Scientist: What surface does this nanobody cover on its target, the DUF1905 domain-containing protein from Saccharomonospora?

The target sequence is: MITEFDARLWVWDPERRDSWMFATLPEDLAEDIRALAGPRRGFGSSRVRVGIGATRWSTSVFPDRTRGYLLPVKRAVRRAEGLRPGDVATVSLELLEL

The starting binder is: QVQLVESGGGSVQAGGSLRLSCAASGSISSIDDMGWYRQAPGKQRELVAAIYSLGFPNYADFVKGRFTISRDNAKNTVYLQMNSLKPEDTAVYYCKAARIGRRNPGLIYDYWGQGTQVTVSS

Structure prediction before any mutation:
Amino acid sequence: MITEFDARLWVWDPERRDSWMFATLPEDLAEDIRALAGPRRGFGSSRVRVGIGATRWSTSVFPDRTRGYLLPVKRAVRRAEGLRPGDVATVSLELLEL
Amino acid sequence: QVQLVESGGGSVQAGGSLRLSCAASGSISSIDDMGWYRQAPGKQRELVAAIYSLGFPNYADFVKGRFTISRDNAKNTVYLQMNSLKPEDTAVYYCKAARIGRRNPGLIYDYWGQGTQVTVSS
């Protein structure tokens, strides 16, 4: 199942030039991912297929205690799609754990 | 197969510091996430900190900036710098590594260390 959502992009530590950019997943999607992780295996990461603009890639989403689930946006994707902190991106996301 | 070896535990006075290390060996190119759990006598094992494959950390609320997790992907080693230790931090600390299945990402393989004792006295 592929989910689409809009997310504002943000940077973990704006004082570091190598800091990661993230999109925060909607709360209802984060709850669905946590339910699939039910038994406490791993650290709660889930593999996903992601799309922003014309770019498609595979990565993992990670749990965060205050934000729910975070999607990292790789530097190559940032460059290819011209993404900057504060931009709103339309994200397509498919969980690969079927 | 992955084997995890913890080191750096011990006894320290309240306010002191310890640095835990956990080295993974074996088929180590496949490790995705690493972290630390702890278990005090009579309590359930609880997450202390995780560090994901991309280097992003996640901390339990009780850490409150006192601990810092880091990893060296070249050595497949995870570290936990523990500062401002309190008696309630006394526990066995377990290293954990997780691998996500390459052909089946719904399969997650957990590997646990043997644990290392941390004792914080008043």
């Amino acid at each position: 199942m592929i989910t689409e959502f809009d997310a504002r992009l943000w940077v973990w530590d704006p004082e570091r030039r190598d800091s990661w950019m993230f999109a925060t997943l909607p709360e209802d999607l984060a709850e669905d991912i946590r339910a699939l992780a039910g038994p406490r295996r791993g650290f709660g990461s889930s593999r996903v297929r992601v799309g922003i603009g014309a770019t498609r890639w595979s990565t993992s989403v990670f749990p965060d205690r205050t934000r729910g689930y975070l999607l990292p946006v790789k530097r190559a994707v940032r460059r290819a799609e011209g993404l900057r902190p504060g931009d709103v991106a339309t994200v397509s996301l498919e969980l690969l754990e079927l | 197969q992955v084997q995890l070896v913890e080191s750096g535990g011990g006894s320290v006075q309240a306010g002191g510091s310890l640095r835990l290390s956990c080295a993974a060996s074996g088929s180590i190119s496949s490790i995705d996430d690493m972290g630390w759990y702890r278990q005090a006598p009579g309590k359930q094992r609880e997450l202390v900190a995780a560090i994901y494959s991309l280097g992003f950390p996640n901390y339990a609320d009780f850490v409150k900036g006192r601990f810092t997790i880091s990893r060296d992907n070249a050595k497949n080693t995870v570290y936990l710098q523990m500062n401002s230790l309190k008696p309630e931090d006394t526990a066995v600390y377990y290293c954990k590594a997780a691998r996500i299945g390459r052909r089946n990402p719904g399969l997650i393989y957990d590997y646990w260390g043997q644990g290392t004792q941390v004792t914080v006295s008043s």

Colleague: It covers strands rich in aromatic residues and a neighbouring loop carrying Arg41, Gly42 and Phe43. Every structure and outcome here is computed, not measured in a laboratory. Numbering runs sequentially along each chain, without an antibody scheme. Each trial mutates the reference, meaning the best design so far.

Scientist: The first trial changes binder tyrosine 52 to glycine, phenylalanine 56 to methionine and aspartate 110 to tyrosine. Tyr52 touches target Phe43, Phe62 and Pro63, Phe56 touches Trp12 and Phe22, and Asp110 meets Arg41 and Gly42. Does predicted binding rise, fall or hold?

Colleague: It falls sharply, and no reliable complex emerges. Losing two rings and a hydrogen bond together may be too much.

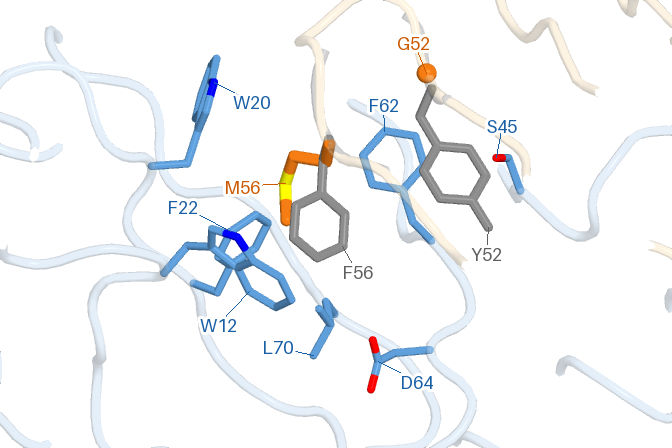
Tyrosine 52 to glycine and phenylalanine 56 to methionine near target Trp12, Phe22 and Phe62, with old side chains gray, new ones orange and target residues blue. Here and below, any dashes link polar atoms that lie close in one sampled model; the text goes by what most predictions agree on, which may be fewer bonds.

Scientist: Next is glycine 101 to serine, in CDR3, with no steady target contact. Is predicted binding poorer?

Colleague: No, it is stronger, and this becomes the reference. Ser101 makes no steady contact either, but binder Ile100 gains target Ser45, and binder Arg102 lies against Arg47 despite their like charges. Serine may restrict the loop's flexibility.

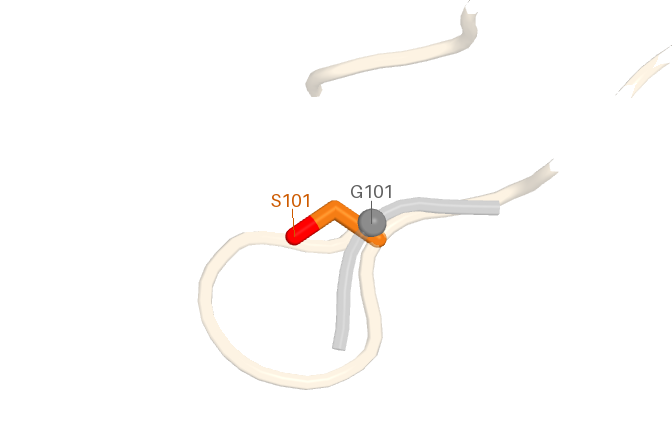
Glycine 101 to serine, with no target residue close enough to show.

Scientist: Take aspartate 33 to serine, asparagine 58 to tyrosine and alanine 98 to glutamine. Asp33 touches target Phe43 and hydrogen-bonds to Ser45, Asn58 bonds to Arg65's backbone, and Ala98 touches Gly42 and Phe43. How well should this bind?

Colleague: Probably far less well, with no dependable binding position. This trial alone cannot separate the three effects.

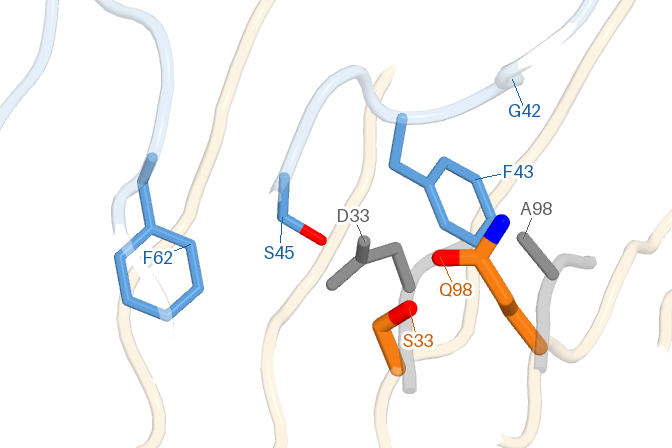
Alanine 98 to glutamine and aspartate 33 to serine near target Gly42, Phe43 and Ser45.

Scientist: Binder Lys96 rests against target Gly42 and Phe43, bonding to Gly42's backbone. How would you classify predicted binding after lysine 96 to serine?

Colleague: About unchanged, so the reference stays. Ser96 keeps only Phe43, while binder Tyr52 shifts its backbone partner from Pro63 to Phe43 and Ile108 reaches Arg40. The lysine's bond seems dispensable.

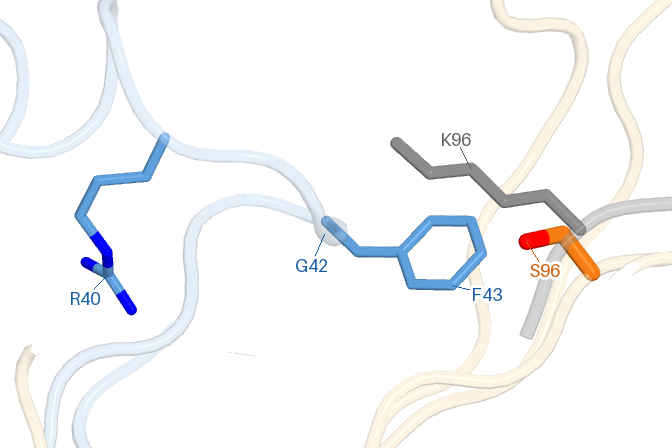
Lysine 96 to serine near target Arg40, Gly42 and Phe43.

Scientist: Consider tyrosine 52 to leucine, leucine 54 to threonine and isoleucine 100 to proline. Tyr52 touches target Phe62 and Pro63, Leu54 touches Trp20, Phe62 and Pro72, and Ile100 touches Ser45 and Arg47. Is weaker binding expected?

Colleague: Yes, much weaker. Leu52 keeps only Phe62, Thr54 has just a backbone bond to Trp20, and Pro100 keeps Arg47. A new salt bridge from binder Asp32 to Arg47 apparently cannot offset the lost packing.

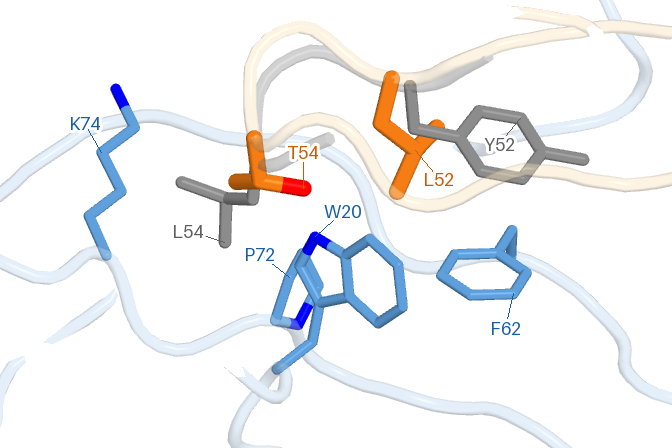
Tyrosine 52 to leucine and leucine 54 to threonine near target Trp20, Phe62 and Pro72.

Scientist: How does the binder fare after aspartate 33 to phenylalanine alone, at the CDR1 contact with target Phe43 and Ser45?

Colleague: It is predicted to bind far less well and finds no convincing placement. The ring may crowd a spot suited to a small carboxylate.

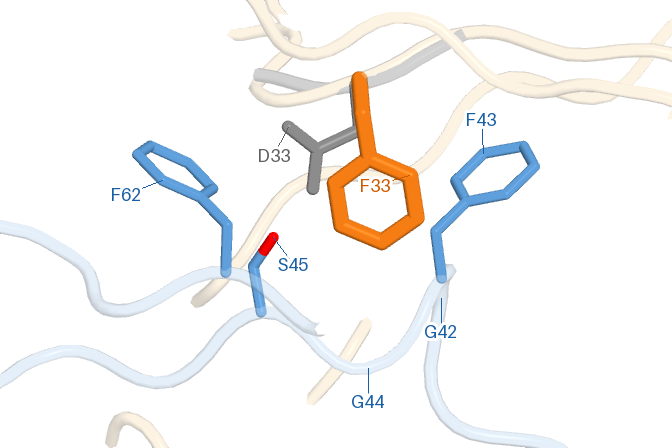
Aspartate 33 to phenylalanine near target Phe43, Gly44 and Ser45.

Scientist: Aspartate 33 to asparagine keeps a similar shape beside those residues. Is predicted binding increased, decreased or unchanged?

Colleague: Greatly decreased, again without a reliable complex. Bulk cannot be the whole story, so the charge or hydrogen-bonding pattern probably matters.

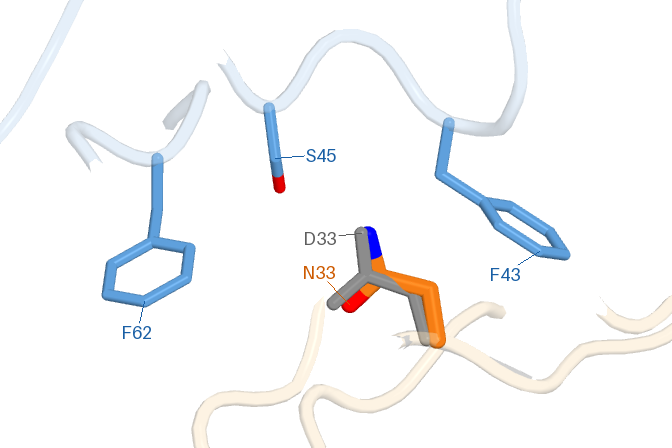
Aspartate 33 to asparagine near target Phe43, Ser45 and Phe62.

Scientist: Would I be right to expect poorer binding from aspartate 33 to serine by itself, at that same contact?

Colleague: Yes, the prediction is far poorer, with no settled placement. This mutation could account for the earlier triple's drop. Large, similar and small replacements all point to a preference for aspartate.

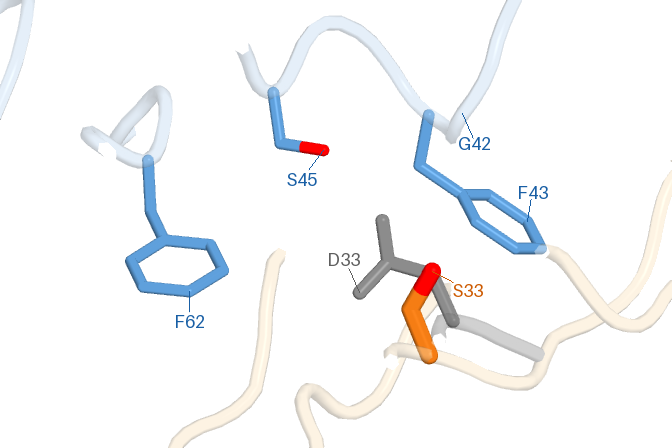
Aspartate 33 to serine near target Gly42, Phe43 and Ser45.

Scientist: In CDR2, Leu54 sits against target Trp20, Phe62 and Pro72. After leucine 54 to phenylalanine, how well does it bind?

Colleague: Probably better, making this the reference. Phe54 keeps those partners, adds Phe22 and bonds through its backbone to Trp20. The ring likely fills this aromatic patch more fully. Binder Asp33 loses its Ser45 bond, so that bond alone is unlikely to explain the aspartate's importance.

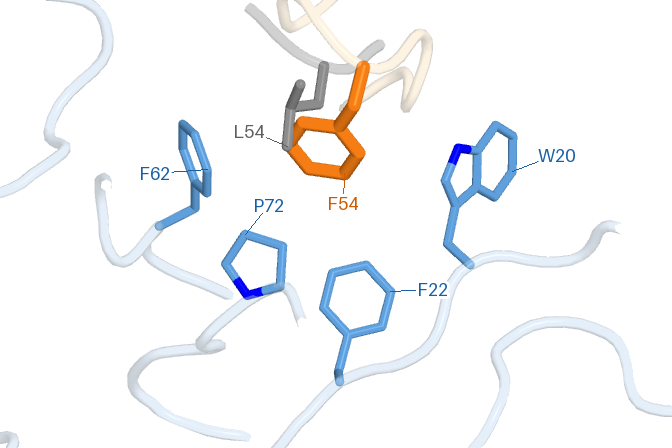
Leucine 54 to phenylalanine among target Trp20, Phe22, Phe62 and Pro72.

Scientist: Binder Asp110 lies against target Arg41 and bonds to Gly42's backbone. Which way does aspartate 110 to serine move predicted binding?

Colleague: Down, so the reference stands. Ser110 only grazes Gly42. It is probably too short for the bond, and offers no negative charge near the arginine.

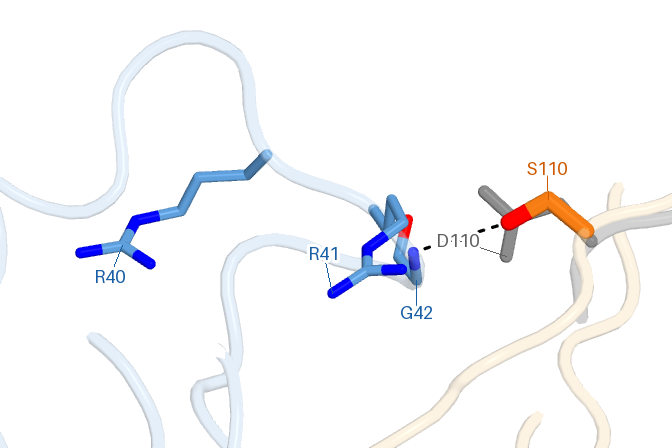
Aspartate 110 to serine near target Arg40, Arg41 and Gly42.

Scientist: Now methionine 34 to tryptophan, glycine 55 to tryptophan and phenylalanine 56 to isoleucine. Met34 brushes target Phe43, Gly55 brushes Trp20, and Phe56 contacts Trp12, Trp20 and Phe22. Is modelled binding worse?

Colleague: Yes, far worse. Neither new tryptophan gains a firm contact, and Ile56 loses Trp20, as does binder Pro57. The added bulk may distort the loops, though the cause is not isolated.

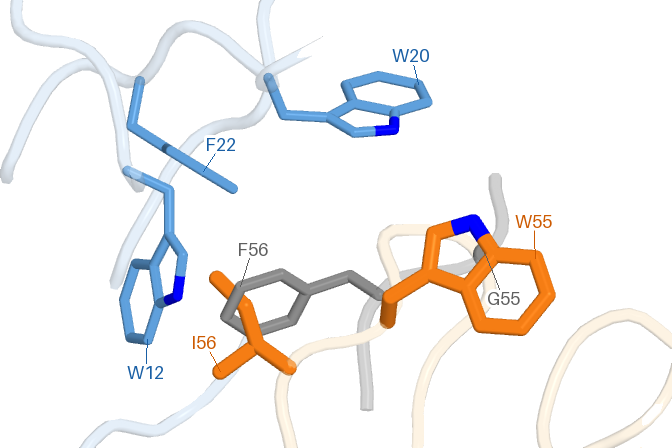
Phenylalanine 56 to isoleucine and glycine 55 to tryptophan near target Trp12, Trp20 and Phe22.

Scientist: Binder Ile108 touches target Arg41 and Arg47. What binding do you expect after isoleucine 108 to glutamate?

Colleague: Probably much weaker than before. Glu108 keeps Arg41, loses Arg47 and forms no salt bridge. Arginine has a hydrocarbon stem as well as a charged tip, and nonpolar packing seems more useful here.

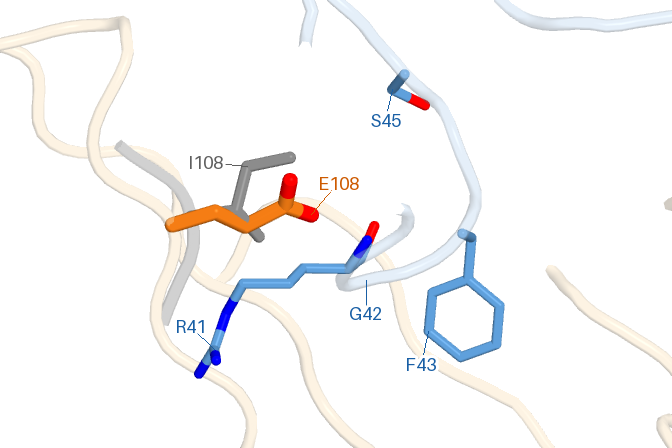
Isoleucine 108 to glutamate near target Arg41, Gly42 and Phe43.

Scientist: Take isoleucine 28 to valine, serine 101 to aspartate and proline 105 to alanine. Only Pro105 has a steady contact, a backbone bond to target Arg47. Does predicted binding rise, fall or hold?

Colleague: It falls a long way. Ala105 touches Leu96 instead, binder Ile108 loses Arg47, and the other two remain out of contact. CDR3 may change shape, but no single mutation can be blamed.

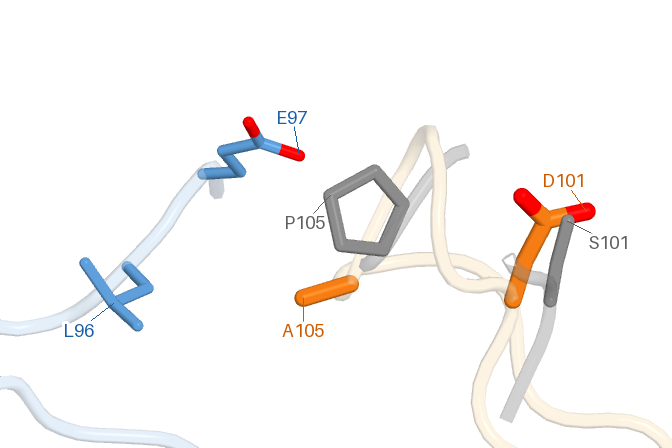
Proline 105 to alanine and serine 101 to aspartate, with target Leu96 and Glu97.

Scientist: Binder Ile100 rests on target Arg47. Does isoleucine 100 to valine weaken predicted binding?

Colleague: No, it is comparable, and the reference stays. Val100 still reaches Arg47, so the extra carbon appears to add little.

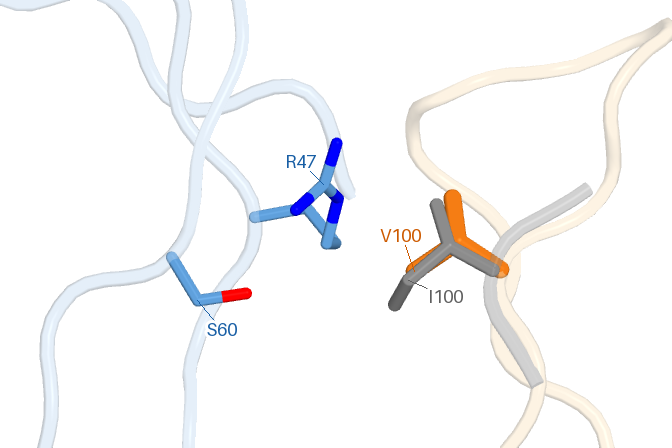
Isoleucine 100 to valine near target Arg47 and Ser60.

Scientist: Next come phenylalanine 56 to tyrosine, alanine 98 to aspartate and glycine 106 to alanine. Phe56 contacts target Trp12, Trp20 and Phe22. Ala98 just brushes Gly42 and Phe43, and Gly106 skims Arg47, Leu96 and Glu97. How well should this bind?

Colleague: Probably better, and all three carry forward. Tyr56 lies against Trp12, Asp64 and Leu70, hydrogen-bonding to Asp64. Asp98 sits against Gly42 and Phe43, and Ala106 against Leu96. Binder Tyr52 and Asn58 bond to the backbones of Pro63 and Arg65. The new hydroxyl and closer packing plausibly help, but the credit belongs to the set.

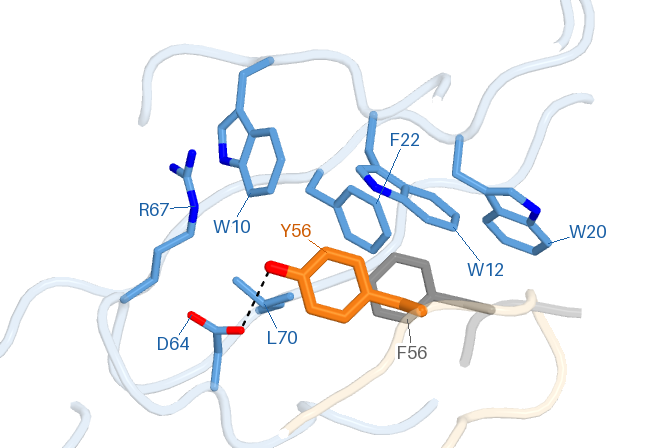
Phenylalanine 56 to tyrosine near target Trp12, Asp64 and Leu70.

Scientist: Consider methionine 34 to serine, glycine 35 to tyrosine and isoleucine 100 to glutamate. Met34 and Gly35 graze target Phe43, and Ile100 touches Arg47. How would you classify predicted binding?

Colleague: Sharply decreased, with no trustworthy complex. Tyrosine might crowd Phe43, or glutamate might spoil the packing on Arg47, but no contacts are available to decide.

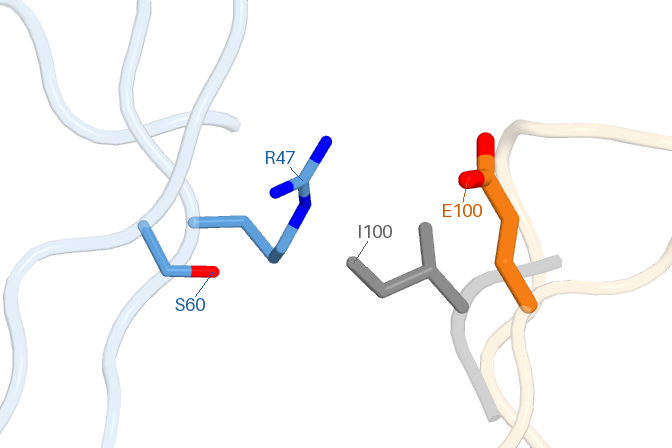
Isoleucine 100 to glutamate near target Arg47 and Ser60.

Scientist: Binder Phe54 now touches target Trp20, Phe22 and Phe62. Is phenylalanine 54 to tryptophan predicted to bind more poorly?

Colleague: Yes, so the reference remains. Trp54 contacts and backbone-bonds to Trp20 but loses both phenylalanines. The double ring seems too large to seat where phenylalanine does.

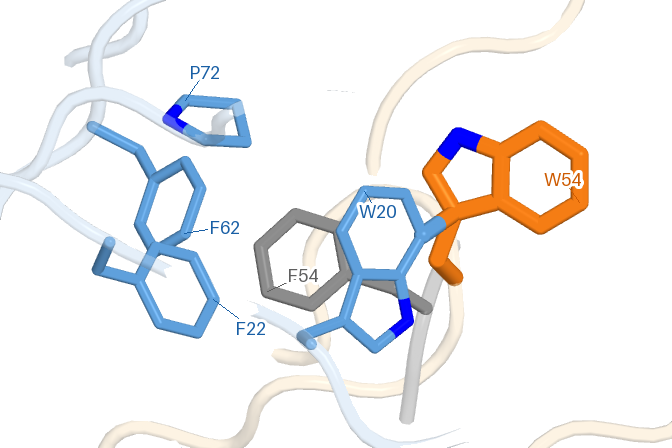
Phenylalanine 54 to tryptophan near target Trp20, Phe22 and Phe62.

Scientist: Take glycine 55 to isoleucine, alanine 106 to phenylalanine and aspartate 110 to glutamine. Gly55 brushes target Trp12, Ala106 touches Leu96, and Asp110 meets Arg41 and Gly42. How does binding fare?

Colleague: It is probably far weaker. Ile55 reaches Trp20 while binder Phe54 loses Trp20 and Phe22. Phe106 moves to Glu97 and Leu98, and Gln110 only skims Gly42. The larger side chains may displace better contacts, though their effects are entangled.

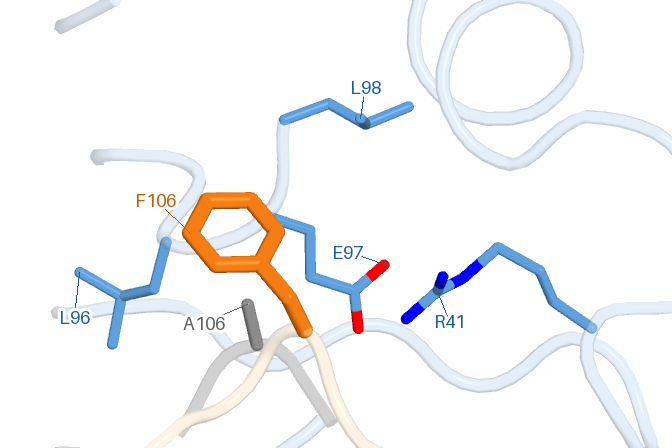
Alanine 106 to phenylalanine near target Leu96, Glu97 and Leu98.

Scientist: Which design is best overall?

Colleague: The one combining leucine 54 to phenylalanine, phenylalanine 56 to tyrosine, alanine 98 to aspartate, glycine 101 to serine and glycine 106 to alanine. It is predicted to bind far better than the start, with a confidently modelled interface.

Its sequence is: QVQLVESGGGSVQAGGSLRLSCAASGSISSIDDMGWYRQAPGKQRELVAAIYSFGYPNYADFVKGRFTISRDNAKNTVYLQMNSLKPEDTAVYYCKADRISRRNPALIYDYWGQGTQVTVSS

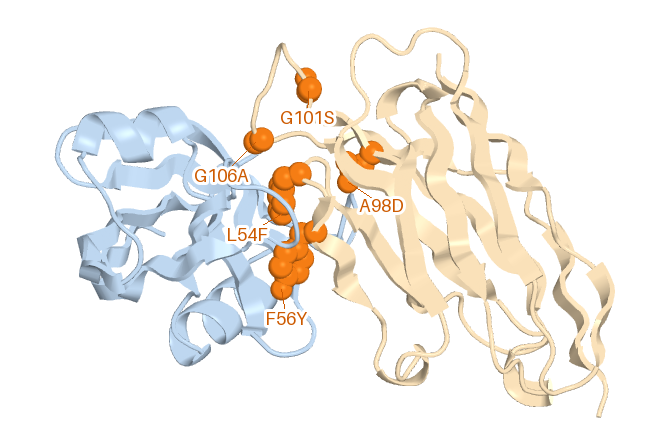
The final complex, with the target pale blue, the binder pale orange and side chains that differ from the start as orange spheres.

Scientist: So what does this target want from a binder?

Colleague: The predictions favor aromatic CDR2 side chains on the target's strands: Tyr52 on Phe62, Phe54 among Trp20, Phe22 and Phe62, and Tyr56 between Trp12 and Asp64. Target Phe43 is surrounded by binder Asp33, Tyr37, Leu47, Ala50, Lys96 and Asp98. In CDR3, they favor isoleucine or valine at 100 against Arg47, isoleucine at 108 against both arginines, aspartate at 110 beside Arg41 and Gly42, and serine over glycine at 101.

They argue against replacing Asp33, shortening Asp110 to serine, enlarging position 54 to tryptophan, or putting glutamate at 108 simply because arginines are near. Bulk at 55 and loss of Tyr52 or Pro105 also look risky, though that evidence comes only from combined mutations.